# Reading a Minibinder Interface, Swap by Swap

The target is an SMI1/KNR4 family protein from Flavobacteriales.

Target sequence: MNHGEINKEVTERLKQIYAPYFDSEYLDQNLEVPRIYTDNVQKLDVGDLYSLSRALSNTESWTKMFDDEFLERRDANQLTKNDKLFLVIGEWGSHHEFLLCCDKSSEDFAKIFDFNDAHPWCGHHNEVEWADFREFLKEDFKIDLE

Starting binder sequence: GLTITFEMYRMGKDLTATVDVTETEDYYILDYTFEDDNGVVATATVEAPKKYNPSEDEIKSAARHIYKEAVA

The predicted pose of the binder on its target:
Amino acid sequence: MNHGEINKEVTERLKQIYAPYFDSEYLDQNLEVPRIYTDNVQKLDVGDLYSLSRALSNTESWTKMFDDEFLERRDANQLTKNDKLFLVIGEWGSHHEFLLCCDKSSEDFAKIFDFNDAHPWCGHHNEVEWADFREFLKEDFKIDLE
Amino acid sequence: GLTITFEMYRMGKDLTATVDVTETEDYYILDYTFEDDNGVVATATVEAPKKYNPSEDEIKSAARHIYKEAVA
């Protein structure tokens, strides 16, 4: 029931997920899951949005992009370390993920990216699309938060 | 050919997406049509080389990006 305690727990679990890949001081200073997401997502019943536990488990799988092959692509693909502190909050189909930026040092903090790693025939896509979780819900899920 | 139809909510609109799949020698031709209550809002044609052999799920998942590019 206490939203602040939930947010702190999710943020700590996300730090644990990124701990193998990032310096602990960096994570402690910069990783924060936006409150507008954690305060609201549990009361939503939307099939394309993950529960908090599923978001965390999908993010753990997603961090495998830090493997050596992906690190080489990282430097070439405009992904920055700021963009690597994403929380995967949902999906549209098997290759289209919604990424919430949880890096406080980023100009894109709390923005939501549309990540599409489908086959090259439809293009790879990883761009900011929504200014925050409120806009995301309104524009693509037909949900108005108060 | 094959026709795939599904609903999506995207960029403030309730949409019905229809994808007509045409097979050629080297490609699958994917013709997307997006409709709202008032009719066709956007269309797009995408060519997928046969070696990628996109599944129905992949064709559907691509629609969000394709729609955004078509209305941009």
């Amino acid at each position: 029931m206490n939203h602040g305690e939930i947010n702190k727990e999710v943020t700590e679990r996300l730090k644990q997920i990124y701990a193998p890949y990032f310096d602990s001081e960096y994570l402690d200073q910069n990783l924060e899951v936006p409150r507008i997401y954690t305060d609201n997502v549990q009361k939503l019943d939307v099939g394309d949005l993950y529960s908090l536990s599923r978001a965390l488990s999908n993010t753990e799988s997603w961090t495998k992009m830090f493997d050596d092959e992906f690190l080489e692509r990282r430097d070439a693909n405009q992904l920055t370390k700021n963009d690597k502190l994403f929380l995967v909050i949902g999906e549209w189909g098997s290759h289209h993920e919604f990424l919430l930026c949880c890096d406080k040092s980023s100009e894109d903090f709390a923005k939501i990216f549309d990540f599409n790693d489908a086959h090259p025939w439809c293009g790879h896509h990883n761009e900011v699309e929504w200014a925050d979780f409120r806009e995301f819900l309104k524009e693509d899920f037909k949900i108005d938060l108060e | 050919g094959l026709t795939i139809t599904f609903e999506m909510y995207r960029m403030g609109k309730d949409l019905t997406a229809t994808v007509d799949v045409t097979e050629t020698e080297d490609y699958y031709i994917l013709d997307y049509t997006f409709e709202d209550d008032n009719g066709v809002v956007a269309t797009a044609t995408v060519e997928a080389p046969k070696k990628y052999n996109p599944s129905e799920d992949e064709i559907k998942s691509a629609a969000r990006h394709i729609y955004k590019e078509a209305v941009a």

No laboratory measurement stands behind anything here: the structures, and every effect on binding, are computational predictions.

## The first strand, the loop after it, and the helix

True or false: compared with the starting design, the double swap A17V (second strand) and R64K (helix) changes binding to the target very little.

Prediction: False; binding improves. Binder residue 17 has no steady contact with the target, as Ala or as Val. At position 64, Arg packs on the target's Trp92, His96 and Phe98 and forms a salt bridge with its Asp140. Lys keeps the salt bridge and the packing on Trp92 and His96, but gives up Phe98. Elsewhere, the binder's Arg10 loses its salt bridge with the target's Asp114. Lys is still positively charged, which probably explains why the Asp140 pairing survives, but the contacts do not show where the gain comes from, and the two swaps are not separated. This variant becomes the best design so far, with Val17 and Lys64.

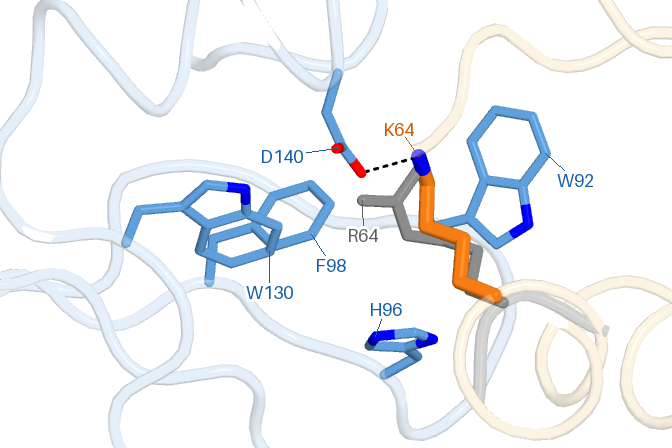
Close-up of R64K, with the old side chain in gray, the new one in orange and target residues including Trp92, His96, Phe98 and Asp140 in blue. Only one of the repeated predictions is pictured each time, with dashes for its possible hydrogen bonds; the text follows the consensus of the predictions, so the two can differ.

Does adding M8F, in the first strand, together with K64R, in the helix, impair binding of this binder to the target?

Prediction: Yes, binding is severely impaired. Oddly, the modelled contacts look no poorer. Phe8 packs on the target's Trp92 just as Met8 does. Arg64 keeps Trp92, His96 and the Asp140 salt bridge, and adds packing on Phe98 and Trp130 and a second salt bridge, with Asp114. The contacts therefore don't explain the drop, and with both positions changed at once neither can be blamed alone. Met8 and Lys64 stay.

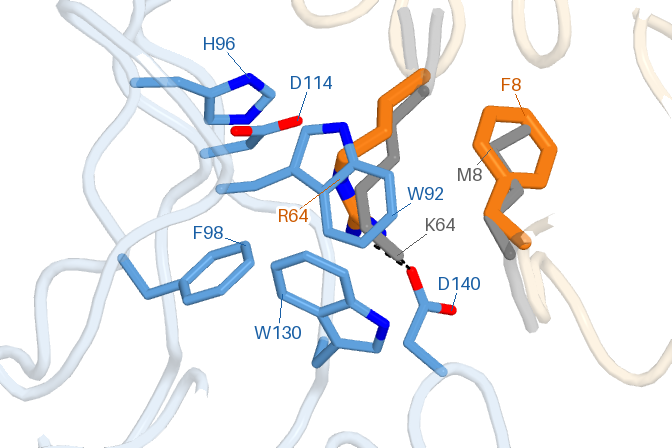
Close-up of K64R and M8F, with target residues including Trp92, His96, Phe98, Asp114 and Asp140.

Is the pair R10P, in the first strand, and G12S, in the loop that follows, harmful or helpful to the complex with the target?

Prediction: Harmful, by a wide margin. In the best design so far, Arg10 forms salt bridges with the target's Glu129 and Asp140, while Gly12 shares a backbone-to-backbone hydrogen bond with Glu139. With both swaps in place, the model no longer settles on a trustworthy way of docking, so no new contacts can be read. Pro has no charge to offer two acidic residues, which is a likely part of the problem; the share belonging to G12S is unknown. Arg10 and Gly12 remain.

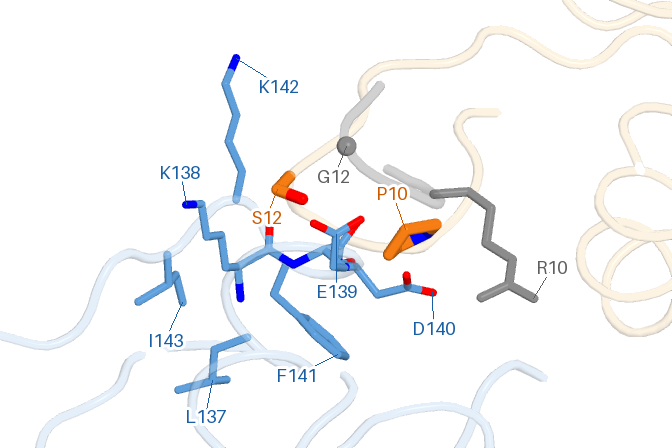
Close-up of R10P and G12S, the variant laid onto the earlier design's pose, with target residues including Glu139 and Asp140.

True or false: compared with the best design so far, G12N, a single swap in the same loop, changes binding to the target very little.

Prediction: True. Gly12 meets the target's Glu139 through a backbone-to-backbone hydrogen bond, and Asn12 keeps that bond while its side chain also packs on Glu139. Since the bond runs through the backbone, a modest polar side chain can probably be added without disturbing it. The extra packing brings no predicted gain, so the best design so far keeps Gly12.

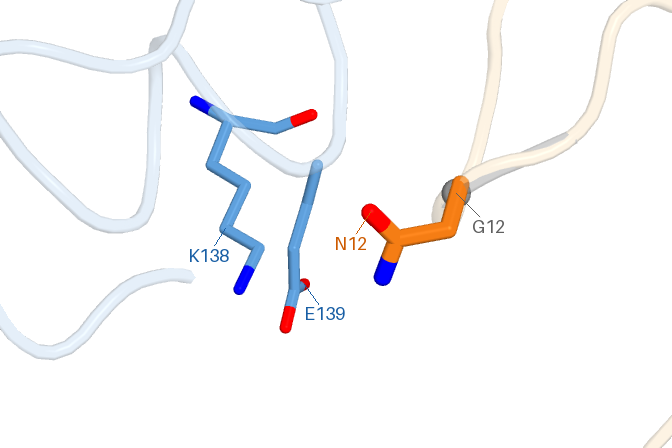
Close-up of G12N, with the target's Lys138 and Glu139.

## The helix and the strands beside it

Does A62Q, in the helix, impair binding of this binder to the target?

Prediction: No, it improves binding. Ala62 is a small residue packed on the target's His119 and Trp121. Gln62 stays on Trp121, trades His119 for Cys122, and forms a hydrogen bond with Asn116. Nearby, the binder's Ser61 also comes to pack on the target's Ser94. A longer, polar side chain can reach and pair with a polar residue where Ala cannot, which plausibly accounts for the gain. As the only swap, A62Q earns the credit, and Gln62 is carried forward.

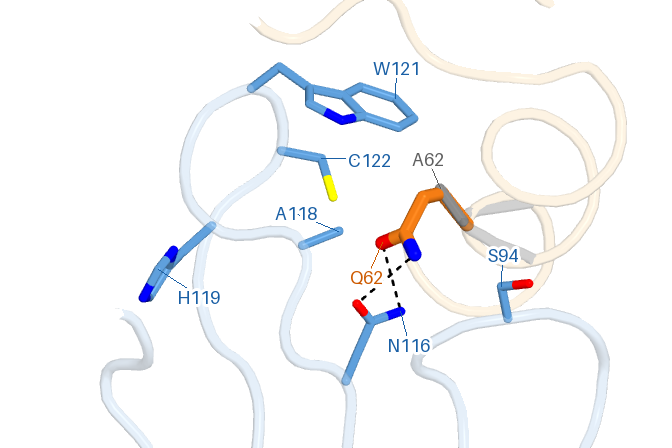
Close-up of A62Q, with target residues including Asn116, His119, Trp121 and Cys122.

Is the pair E7M, in the first strand, and D14E, in the second, harmful or helpful to the complex with the target?

Prediction: Harmful, and strongly so. Glu7 only grazes the target's Trp92, whereas Asp14 forms a salt bridge with Lys142. Once both are swapped, the predicted docking is too uncertain to interpret. Glu14 has the same negative charge as Asp14 on a slightly longer side chain, so charge alone doesn't explain the loss, and the effects of the two swaps cannot be told apart. Glu7 and Asp14 stay.

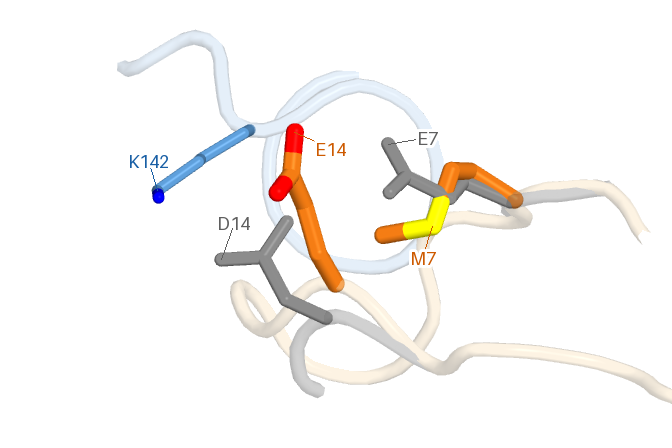
Close-up of D14E and E7M, the variant laid onto the earlier design's pose, with the target's Lys142.

True or false: compared with the best design so far, R10K in the first strand plus S61A in the helix changes binding to the target very little.

Prediction: False; binding deteriorates sharply. Arg10 holds salt bridges with the target's Glu129 and Asp140. Ser61 packs on Gly93 and Ser94, its side chain hydrogen-bonds to the backbone of Ser94, and its own backbone hydrogen-bonds to His96. The variant gives no dependable docked arrangement to compare. Lys10 would still carry a positive charge, but Ala61 has no hydroxyl with which to bond Ser94, and that may contribute. The pair leaves the matter open, and Arg10 and Ser61 are retained.

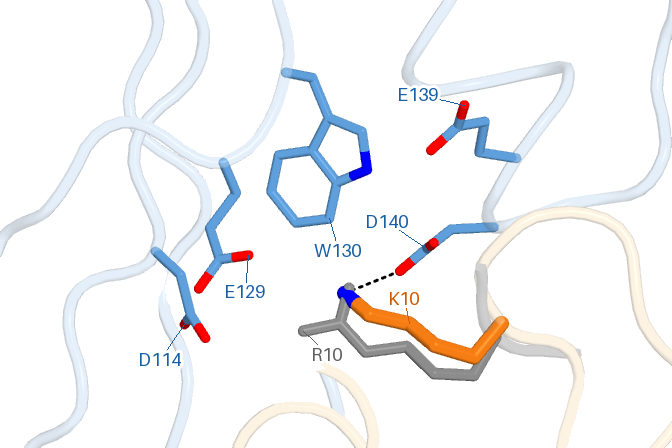
Close-up of R10K, with target residues including Asp114, Glu129 and Asp140.

Does L30Y, in the third strand, combined with E58Q, in the helix, impair binding of this binder to the target?

Prediction: Yes, binding is impaired. Leu30 packs on the target's Trp121, and Tyr30 does too. Glu58 both packs on His95 and hydrogen-bonds to it; Gln58 keeps the packing but loses the bond. That loss is the visible difference, yet it may not be the cause, because Tyr30 is also bulkier and more polar than Leu30. The best design so far keeps Leu30 and Glu58.

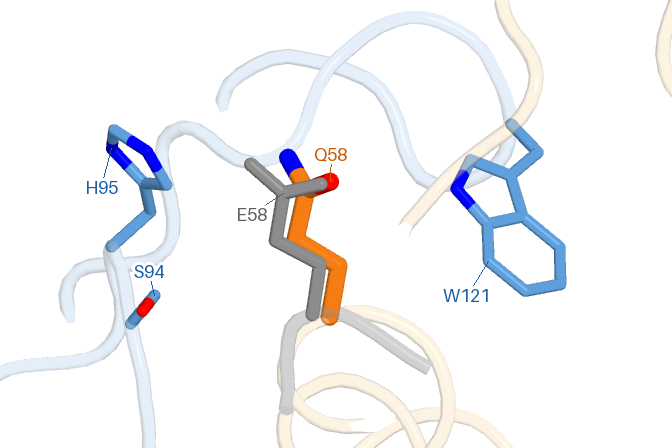
Close-up of E58Q, with the target's Ser94, His95 and Trp121.

## The face of the helix against the target

Is K64I, a single swap in the helix, harmful or helpful to the complex with the target?

Prediction: Harmful, to a large degree. Lys64 packs on the target's Trp92 and His96 and forms a salt bridge with Asp140. Ile64 keeps both packing partners and adds Phe98, but the salt bridge is gone. Ser61 also shifts, packing on Trp92 instead of Ser94. The likely reason is that Ile is uncharged and leaves the acidic Asp140 without its partner, something extra greasy contact does not repay. Lys64 stays.

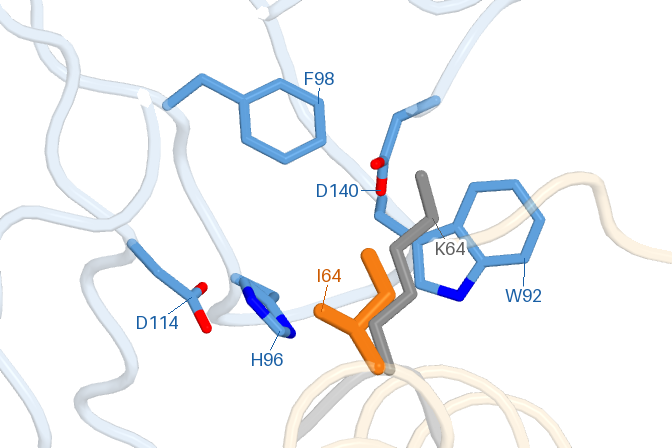
Close-up of K64I, with target residues including Trp92, His96, Phe98 and Asp140.

True or false: compared with the best design so far, S61L, one turn earlier in the helix, changes binding to the target very little.

Prediction: False; binding deteriorates. Ser61 sits against the target's Gly93 and Ser94, with hydrogen bonds to the backbone of Ser94 and, from its own backbone, to His96. Leu61 loses all of these and packs on Trp92 and His96 instead. The neighbors change too: Arg10 now packs on Trp92, Met8 no longer does, and Asp57 loses its hydrogen bonds to Ser94. A larger side chain with no polar group appears a poor fit for this spot. Ser61 is kept.

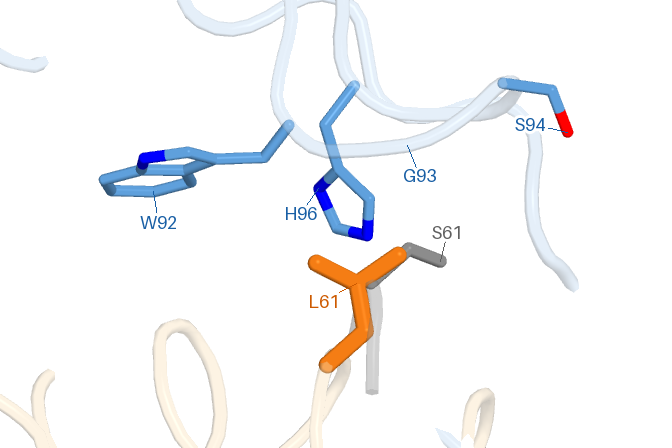
Close-up of S61L, with the target's Trp92, Gly93, Ser94 and His96.

Does the pair L30I, in the third strand, and I59V, in the helix, impair binding of this binder to the target?

Prediction: No; binding is left about where it was. Ile30 packs on the target's Trp121 as Leu30 does, and residue 59 merely brushes Trp121 either way. Around them, Asp57 gains packing on Ser94 while Glu58 loses its packing and hydrogen bond with His95. Both swaps exchange one greasy, branched side chain for another, which fits the small effect. With nothing gained, Leu30 and Ile59 stay.

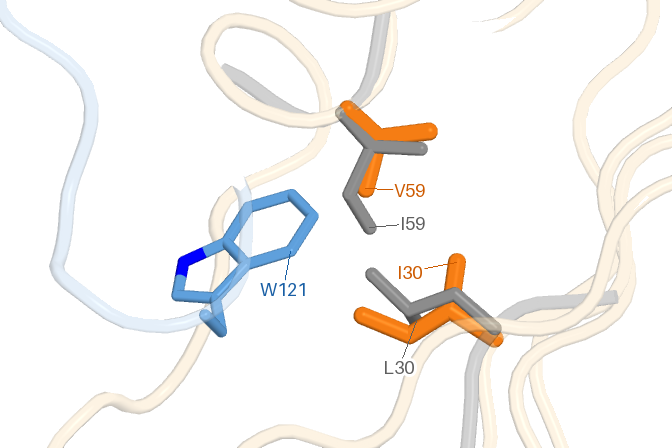
Close-up of L30I and I59V, with the target's Trp121.

Is the pair E58T and Q62Y, both in the helix, harmful or helpful to the complex with the target?

Prediction: Helpful. Glu58 packs on and hydrogen-bonds to the target's His95; Thr58 gives up the bond but packs on both His95 and Trp121. Gln62 hydrogen-bonds to Asn116 and packs on Trp121 and Cys122. Tyr62 instead packs on His95, Asn116, His119 and Cys122, and hydrogen-bonds to Asp117. Nearby, Pro49 now packs on Pro120, and Ser61 bonds to the backbone of His95. Tyr offers both a broad aromatic ring and a polar hydroxyl, which likely suits this mixed surface, though the two swaps share the credit. Thr58 and Tyr62 join the best design so far.

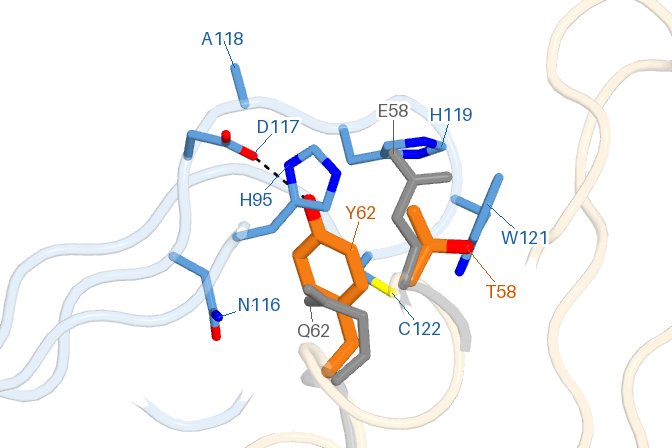
Close-up of Q62Y and E58T, with target residues including His95, Asn116, Asp117, His119 and Trp121.

## Around Trp121 and along the helix

True or false: compared with the best design so far, P54Q, in the loop before the helix, changes binding to the target very little.

Prediction: False; binding deteriorates. Pro54 packs on the target's Trp121, while Gln54 hardly makes contact with it. The loss spreads: Leu30 and Thr58 also stop packing on Trp121, and Pro49 leaves Pro120. Gln is more polar than Pro, and so probably a weaker partner for a large aromatic surface. Pro54 remains.

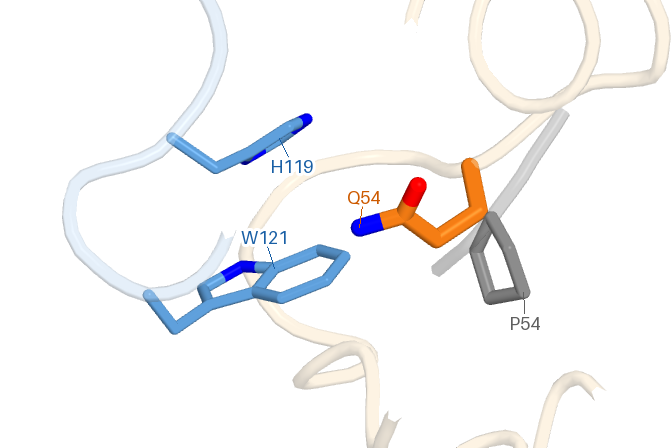
Close-up of P54Q, with the target's His119 and Trp121.

Does the pair I66V and K68R, both in the helix, impair binding of this binder to the target?

Prediction: Yes, binding is badly impaired. Residue 66 has no steady contact with the target before or after. Lys68 packs on Glu129 and forms a salt bridge with it; Arg68 does the same and adds a salt bridge with Glu127. Farther away, Pro49 moves from Pro120 to Trp121, Asp57 loses its packing on Ser94, and Thr58 loses His95. These shifts seem small beside so large a drop, so the cause remains unclear. Ile66 and Lys68 stay.

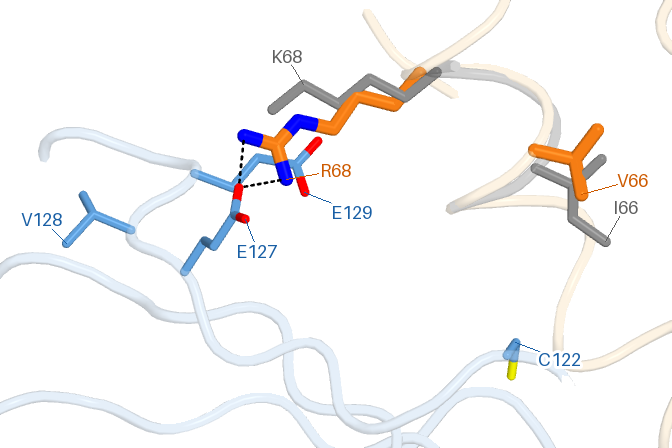
Close-up of K68R and I66V, with target residues including Glu127 and Glu129.

Is the pair P49M, in the fourth strand, and S61Y, in the helix, harmful or helpful to the complex with the target?

Prediction: Harmful, again by a large margin. Pro49 packs on the target's Pro120; Met49 only skims Trp121. Tyr61 still packs on Gly93 and His95 and adds Trp92, but the side-chain hydrogen bonds to the backbone of Ser94 and His95 disappear, as does the backbone bond to Asn116. Met8 loses Trp92, Val46 loses Trp121, and Asp57 loses its bond to the backbone of Ser94. Tyr is much bulkier than Ser and may push neighbors aside, though P49M could share the blame. Pro49 and Ser61 are kept.

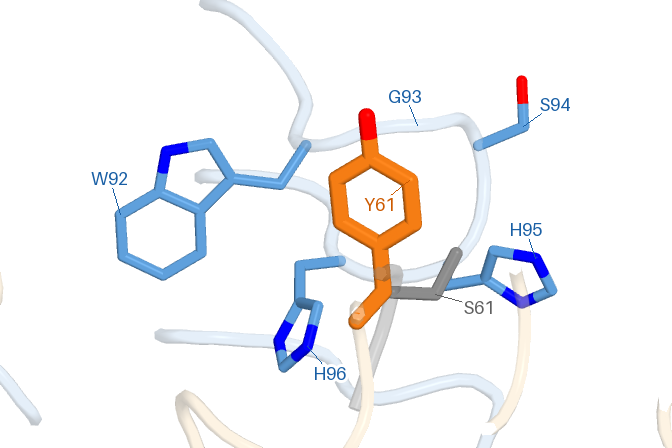
Close-up of S61Y, with the target's Trp92, Gly93, Ser94, His95 and His96.

True or false: compared with the best design so far, G12L in the loop plus Y62P in the helix changes binding to the target very little.

Prediction: False; binding deteriorates sharply. Gly12 contributes its backbone hydrogen bond with the target's Glu139, and Tyr62 its packing on His95, Asn116, His119 and Cys122 plus a hydrogen bond to Asp117. The variant yields no docked model firm enough to show what replaces them. Pro has neither the aromatic ring nor the hydroxyl of Tyr, a probable part of the loss, but G12L may matter as well. Gly12 and Tyr62 stay.

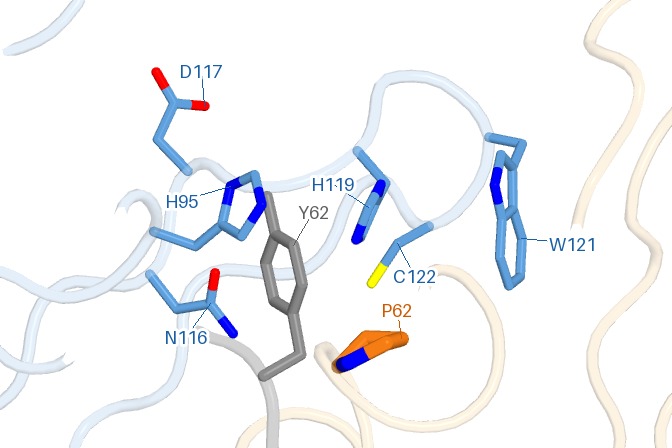
Close-up of Y62P, with target residues including His95, Asn116, Asp117, His119 and Cys122.

## The complete interface

The overall best is the design that gained Thr58 and Tyr62. It differs from the start by A17V, E58T, A62Y and R64K, and is predicted to bind far better.

Final binder sequence: GLTITFEMYRMGKDLTVTVDVTETEDYYILDYTFEDDNGVVATATVEAPKKYNPSEDTIKSYAKHIYKEAVA

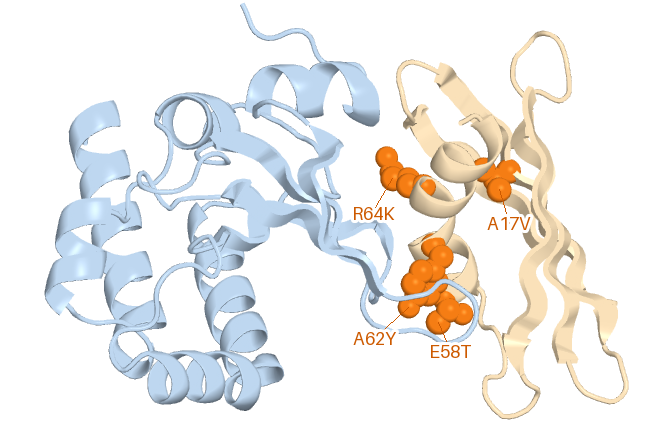
The whole final complex, target in pale blue and binder in pale orange, with the side chains that differ from the start shown as orange spheres.

## What this target wants from a binder

The predictions favor greasy side chains against the target's two exposed tryptophans. Phe6 and Met8 cover Trp92; Leu30, Val46, Ala48 and Pro54 gather on Trp121. Ile serves about as well as Leu at 30, in company with I59V, while a polar Gln at 54 is disfavored.

They also favor positive charge opposite the target's acidic residues: Arg10 with Glu129 and Asp140, Lys64 with Asp140, Lys68 with Glu129. The clearest case is 64, where losing the charge alone is very costly. Charge is not the whole story, since the variants containing R10K, K64R and K68R all fare far worse, each alongside another swap. Asp14 provides the opposite charge for Lys142, and the one variant that alters it, together with E7M, also fails.

Position 61 favors a small, polar Ser that can hydrogen-bond beside Gly93 and Ser94. Leu is worse there by itself, and the variants with Ala and Tyr do badly too, though in company. At 62, a side chain with reach and a polar group is favored: Gln improves on Ala, and Tyr, arriving with Thr58, goes further. At 12, the backbone bond to Glu139 matters most; Asn is tolerated, while the pairs containing Ser or Leu are not.

What to avoid, then, is trading a charge for grease at 64, bulk at 61, or polarity at 54. A richer list of modelled contacts is no guarantee either: some variants keep or add contacts and are still predicted to bind far worse.